Substitutions in a nanobody against TonB

An exposed beta strand offers backbone hydrogen bonds to a partner, but water can supply those too, so a binder must also suit the side chains around it. On the energy transducer TonB from Burkholderiales, the site considered here mixes strands with loops, and aromatic and aliphatic groups with charged ones. The problem is to cover the greasy surface without stranding polar groups away from water.

The target sequence, possibly a single domain of the protein: MTEGQVQYVRQPTPAFPSISRRLGESGKVVVGIYFSADGFAKRVVLQQSSGFDRLDKAALDAAITAQVTPIRRPGANAETMYLLAAPFNFVLN

The starting binder, a 125-residue nanobody: QVQLVESGGGVVQPGRSLRLSCAASGSTSNIVEMGWYRQAPGKQRELVASIFIKSGVTNYADSVKGRFTISRDNSKNTMYLQMNSLKPEDTAVYYCYADVPLGELPFFEIVRRYWGQGTQVTVSS

The two are predicted to dock like this:
Amino acid sequence: MTEGQVQYVRQPTPAFPSISRRLGESGKVVVGIYFSADGFAKRVVLQQSSGFDRLDKAALDAAITAQVTPIRRPGANAETMYLLAAPFNFVLN
Amino acid sequence: QVQLVESGGGVVQPGRSLRLSCAASGSTSNIVEMGWYRQAPGKQRELVASIFIKSGVTNYADSVKGRFTISRDNSKNTMYLQMNSLKPEDTAVYYCYADVPLGELPFFEIVRRYWGQGTQVTVSS
């Protein structure tokens, strides 16, 4: 495995909350996903809010399920994490 | 390298407030995120609150929303946790952390997390 070939093993896909759809809520959420070197999401953090708590939570709930292929980097240690800025677009139609 | 020093912990009665401080020193100009974890005896360390430095976006655990507020004073390199309406279940050692960039990969920022030594908060009658 080489750098730059990291791929999703489990790509996060949030469900559009039904209440949000009925209320006409939409927008972009950016979630920071912290992966360990073995490719597991260990922590998620909201980096950009959509302005709607329901959408933000749906994105966070999906993001923690993410898994990528293992990341190999010389010089990494147990405190090294890999932060992905993951966008989630909640579009009405 | 980043060093973090917590202060402000103590023993308080339920319903009271405390304000924790986390002073950062060293190479602090490019910190990506800061925040607080807590660990009660026999439990795993859990996220309490975080702040993304560039945007100011905050995150809170559900158990503390509406009671705790994270903030930062850039001029002092200090992060604060205002803890209101404290409950016995808030009793824990509180640790601040900072994530500092080491480099990049395609789509990823490589970060290293630094931790403070912790400050005890005890809520009891």

All structures and binding outcomes here are computed, not measured. Numbering runs sequentially along each chain and follows no antibody scheme.

At the start, the binder's CDR3 pairs backbone to backbone with the target at Glu79, Met81 and Leu83. CDR2 lies against the target's Leu46 and Gln47, while the binder's Glu33, Ser50 and Tyr97 make polar contacts with the target's Arg43. Each mutant is compared with the reference, the best design so far, which is initially this starting nanobody.

Phe52→Met, in CDR2, leaves the modelled interface essentially unchanged. The phenyl ring rests on the target's Gln47, and methionine keeps that contact while also reaching Val45. Elsewhere, the binder's Ser50 loses its hydrogen bond to the target's Arg43. Gain and loss may offset each other, and the reference keeps phenylalanine.

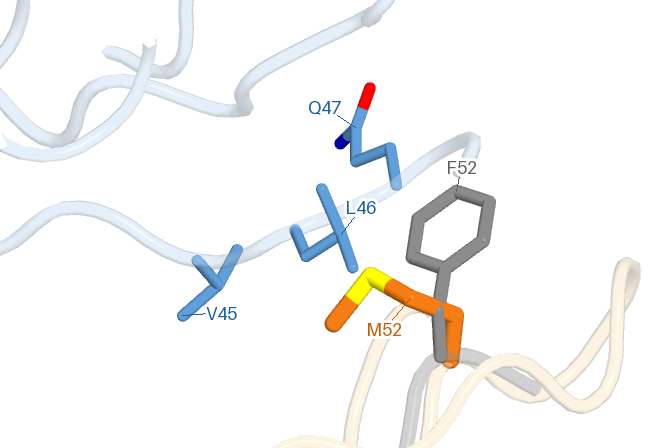
Phe52→Met beside the target's Val45, Leu46 and Gln47, with the old side chain gray, the new one orange and target residues blue. Throughout, dashed lines are the polar contacts of just the one model drawn; the text follows the consensus of the predictions, so the two can differ.

With Ile110→Thr, in CDR3, the modelled interface deteriorates sharply. Isoleucine lies against the target's Arg73 and Tyr82, whereas the mutant cannot be placed reliably on the target, so its contacts are unknown. Threonine keeps the branched shape but is smaller and carries a hydroxyl, which suggests that this spot needs nonpolar bulk. Ile110 stays.

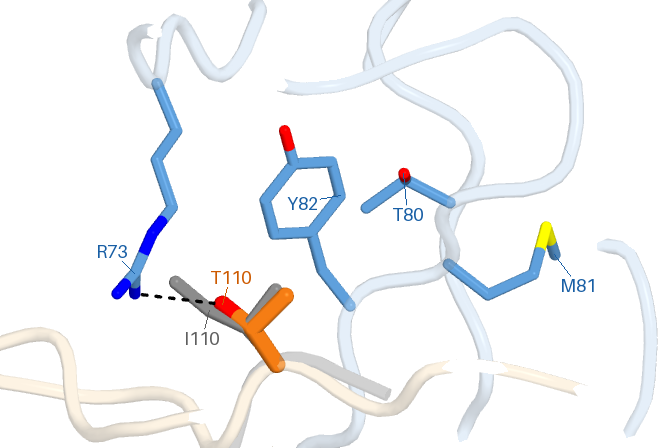
Ile110→Thr with the target's Arg73, Thr80, Met81 and Tyr82.

Val57→Ile, in CDR2, makes no appreciable difference to the modelled interface. Valine touches the target's Leu46 and Gln47, while isoleucine touches only Leu46. The extra methylene group apparently finds nothing useful to fill, and valine is retained.

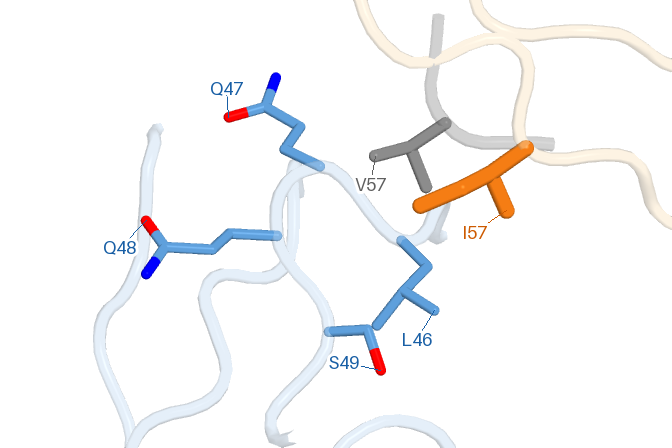
Val57→Ile with the target's Leu46, Gln47, Gln48 and Ser49.

After Arg112→Tyr, in CDR3, the modelled interface holds steady. Both side chains lean on the target's Glu79, and in the mutant the binder's Phe107 also meets the target's Gln5 and Val6. Arginine forms no salt bridge here despite the nearby acid, which may be why its charge is dispensable. The reference is unchanged.

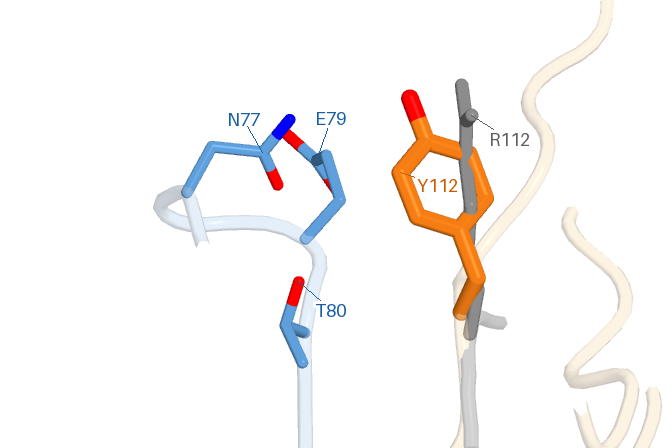
Arg112→Tyr with the target's Asn77, Glu79 and Thr80.

Pro106→Val, also in CDR3, causes the modelled interface to deteriorate. Proline has no consistent contact with the target, and the mutant yields no trustworthy binding arrangement, so contacts do not explain the result. Because proline's ring restricts the backbone, it may help hold the loop in a shape that presents its neighbours to TonB. Pro106 is kept.

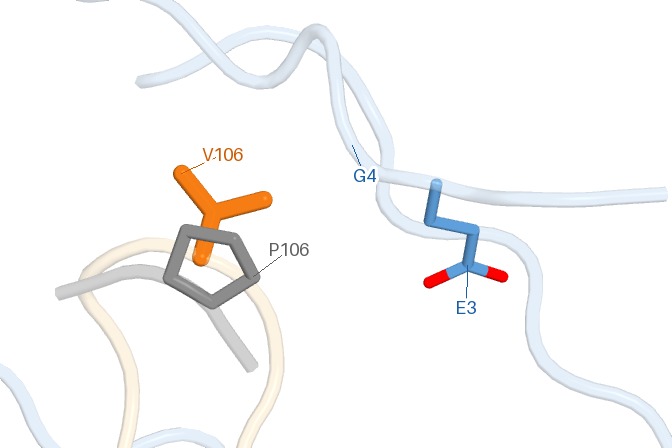
Pro106→Val with the target's Glu3 and Gly4.

Under Phe108→Asn, the modelled interface deteriorates severely. This CDR3 phenylalanine nestles among the target's Val6, Phe35, Tyr82 and Leu84, a hydrophobic cluster well suited to an aromatic ring. With asparagine, no dependable complex emerges. A small amide would probably leave the space underfilled and lack hydrogen-bond partners there, so the ring remains.

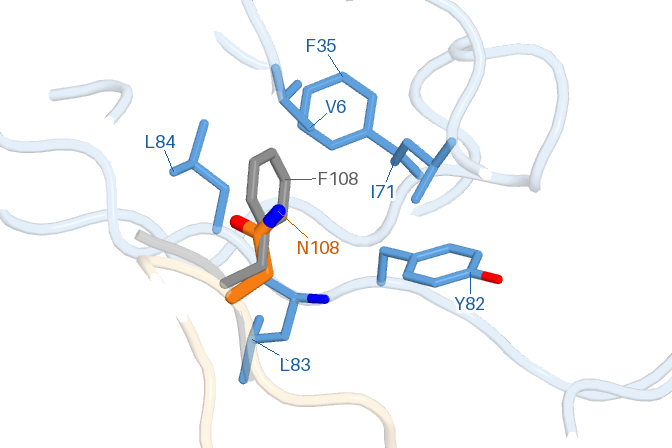
Phe108→Asn with the target's Val6, Phe35, Ile71, Tyr82, Leu83 and Leu84.

Glu109→Leu, one position along CDR3, improves the modelled interface. Glutamate engages the target's Leu83 only through a hydrogen bond between backbones. Leucine preserves that bond and adds side-chain contact with the same residue. The likely benefit is that a nonpolar group replaces a carboxylate beside a greasy neighbour, where a charge is costly to shield from water. This mutant becomes the reference.

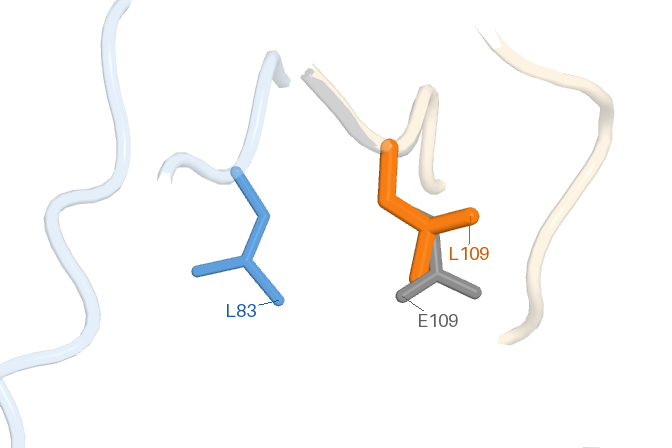
Glu109→Leu with the target's Leu83.

With Tyr97→Glu, at the base of CDR3, the modelled interface improves. Tyrosine hydrogen-bonds to the target's Arg43, while glutamate only grazes it, and the surrounding contacts rearrange. The binder's framework Tyr37 now hydrogen-bonds to Arg43, and its Phe52 reaches the target's Val45, although its Ser55 loses a bond to the target's Gln47 backbone. The binder's Arg113 no longer sits close to the like-charged Arg43 and forms a salt bridge with the target's Glu79.

A plausible reading is that the acid eases a crowding of positive charge and lets its neighbours find better partners. The new reference carries Tyr97→Glu + Glu109→Leu.

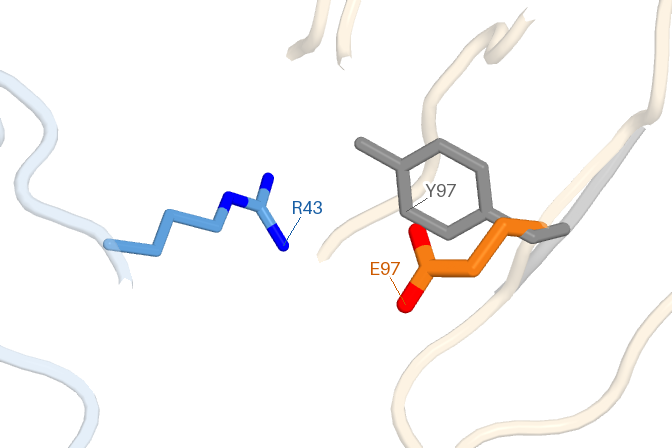
Tyr97→Glu with the target's Arg43.

Phe52→Met, tried on this background, leaves the modelled interface about level. Phenylalanine now covers the target's Val45 and Gln47, while methionine reaches only Gln47. The Val45 contact has thus favoured each side chain in turn without shifting the outcome, suggesting that it matters little. Phe52 stays.

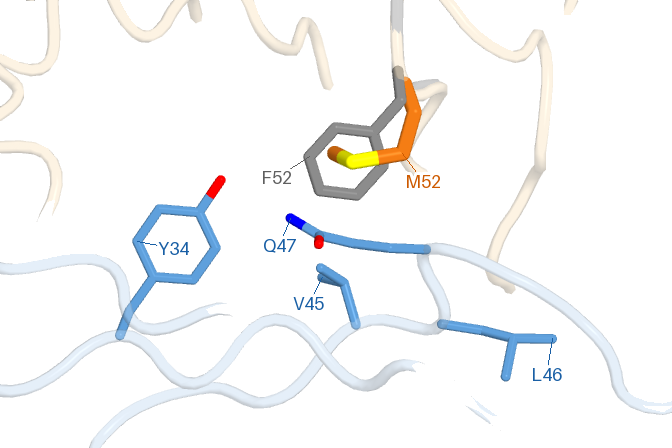
Phe52→Met with the target's Tyr34, Val45, Leu46 and Gln47.

For Phe107→Pro, in CDR3, the modelled interface shows no real change. Phenylalanine touches Met1 at the start of the target chain, whereas proline sits against the target's Val6 and Leu84. Meanwhile the binder's Leu105 loses contact with the target's Tyr82. This looks like an even trade of nonpolar contacts, and it is not carried forward.

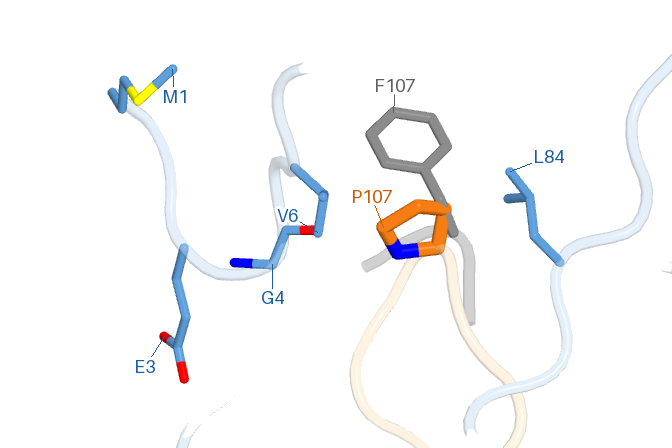
Phe107→Pro with the target's Met1, Glu3, Gly4, Val6 and Leu84.

Glu33→Ala, in CDR1, improves the modelled interface. Glutamate makes a salt bridge with the target's Arg43, and alanine merely brushes the target's Tyr34, so direct contacts do not account for the gain. With the binder's Glu97 and Asp99 in the same region, another acid may cost more in repulsion and lost hydration than its salt bridge repays. Ala33 joins the reference.

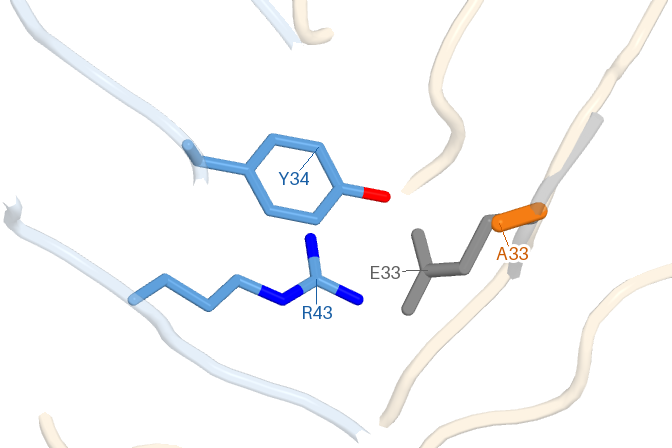
Glu33→Ala with the target's Tyr34 and Arg43.

The modelled interface is indifferent to Leu102→Arg, in CDR3. Leucine only skims the target's Thr80, and arginine makes no lasting contact. The position probably faces mostly water, where a charge is easily accommodated but contributes little. Leucine is retained.

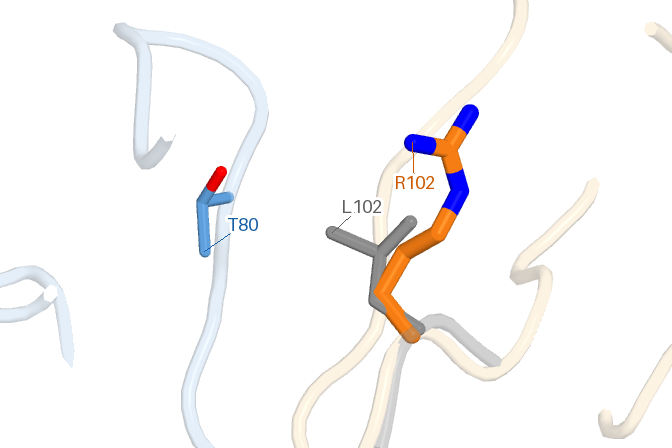
Leu102→Arg with the target's Thr80.

Arg112→Asn neither improves nor worsens the modelled interface appreciably. In the current reference, arginine lies along the target's Asn77 and Glu79, and the shorter asparagine exchanges those contacts for a hydrogen bond to the target's Thr80. Together with the tyrosine result, this suggests a position that accepts quite different side chains. Arg112 stays.

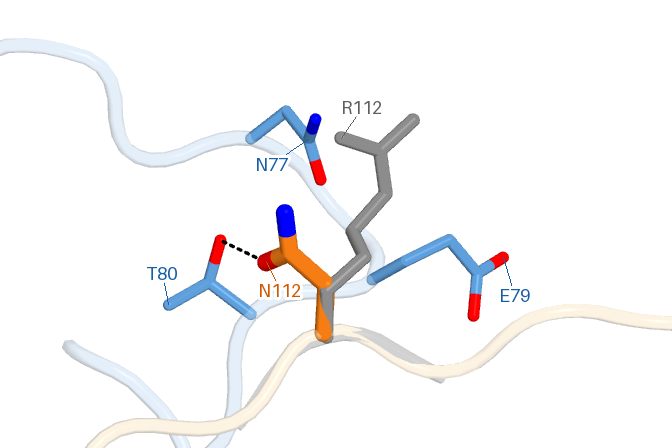
Arg112→Asn with the target's Asn77, Glu79 and Thr80.

With Glu97→Phe, the modelled interface deteriorates steeply. Glutamate's light touch on the target's Arg43 gives way to no stable contact at all. The binder's Arg113 loses both its packing and its salt bridge with the target's Glu79, and the binder's Leu109 slips off the target's Leu83. A new contact between the binder's Pro106 and the target's Gly4 does not compensate.

Phenylalanine has neither the original tyrosine's hydroxyl nor glutamate's charge, so the inference is that this position needs a polar group near Arg43, preferably an acid. Glu97 is kept.

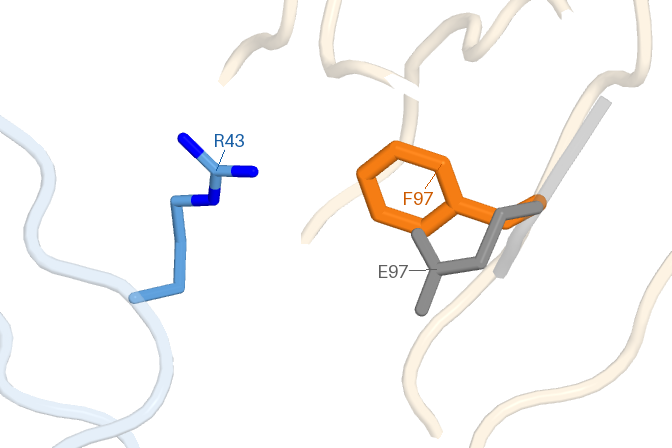
Glu97→Phe with the target's Arg43.

Leu102→Gln leaves the modelled interface much as it was. Like arginine, glutamine gives up the faint contact with the target's Thr80 and finds no regular partner, while the binder's Phe107 rests on the target's Met1. Nonpolar, charged and neutral polar side chains all fare alike here, as expected of an exposed position. The reference stands.

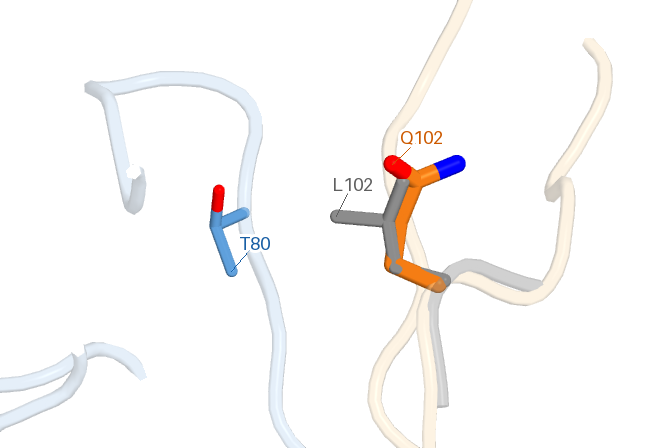
Leu102→Gln with the target's Thr80.

After Leu109→Ile, the modelled interface is effectively the same. Isoleucine keeps the backbone hydrogen bond to the target's Leu83 but not the side-chain packing, and the binder's Arg112 loses contact with the target's Glu79. Since that packing can go at no clear cost, leucine's earlier advantage probably owes more to replacing the carboxylate than to an exact fit. Leu109 remains.

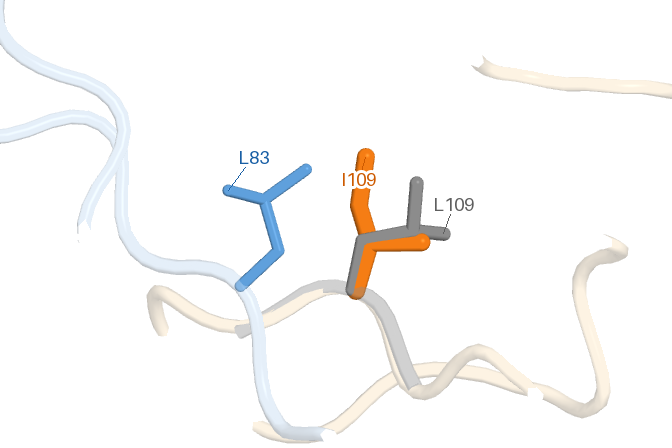
Leu109→Ile with the target's Leu83.

The best design overall is Glu33→Ala + Tyr97→Glu + Glu109→Leu. Its modelled interface is greatly improved over the start and is predicted with confidence.

Its sequence: QVQLVESGGGVVQPGRSLRLSCAASGSTSNIVAMGWYRQAPGKQRELVASIFIKSGVTNYADSVKGRFTISRDNSKNTMYLQMNSLKPEDTAVYYCEADVPLGELPFFLIVRRYWGQGTQVTVSS

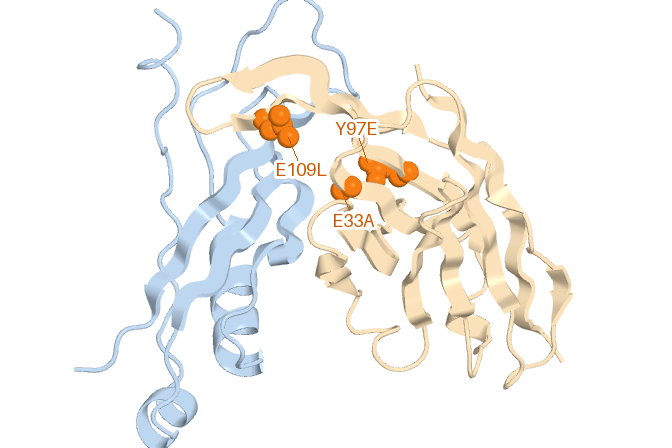
The whole final complex, with the target pale blue, the binder pale orange and the side chains that differ from the start as orange spheres.

Against this target, the predictions favor a CDR3 whose residues 109, 111 and 113 pair through their backbones with the target's Leu83, Met81 and Glu79. Nonpolar side chains carry this stretch: an aromatic ring at binder position 108 for the target's Val6, Phe35, Tyr82 and Leu84, leucine or isoleucine at 109, and isoleucine at 110 against the target's Arg73 and Tyr82. Proline is preferred at 106, perhaps for loop shape.

Around the target's Arg43, the predictions favor glutamate at binder position 97 and, alongside it, alanine at 33. In that setting the binder's Tyr37 bonds to Arg43, its Asp99 to the target's Tyr34 and its Arg113 to the target's Glu79, though these binder residues are not themselves varied. Binder positions 52, 57, 102, 107 and 112 tolerate the replacements tried without gaining from them. The predictions weigh against small polar residues at 108 or 110, valine at 106, an acid at 109 and a purely nonpolar ring at 97.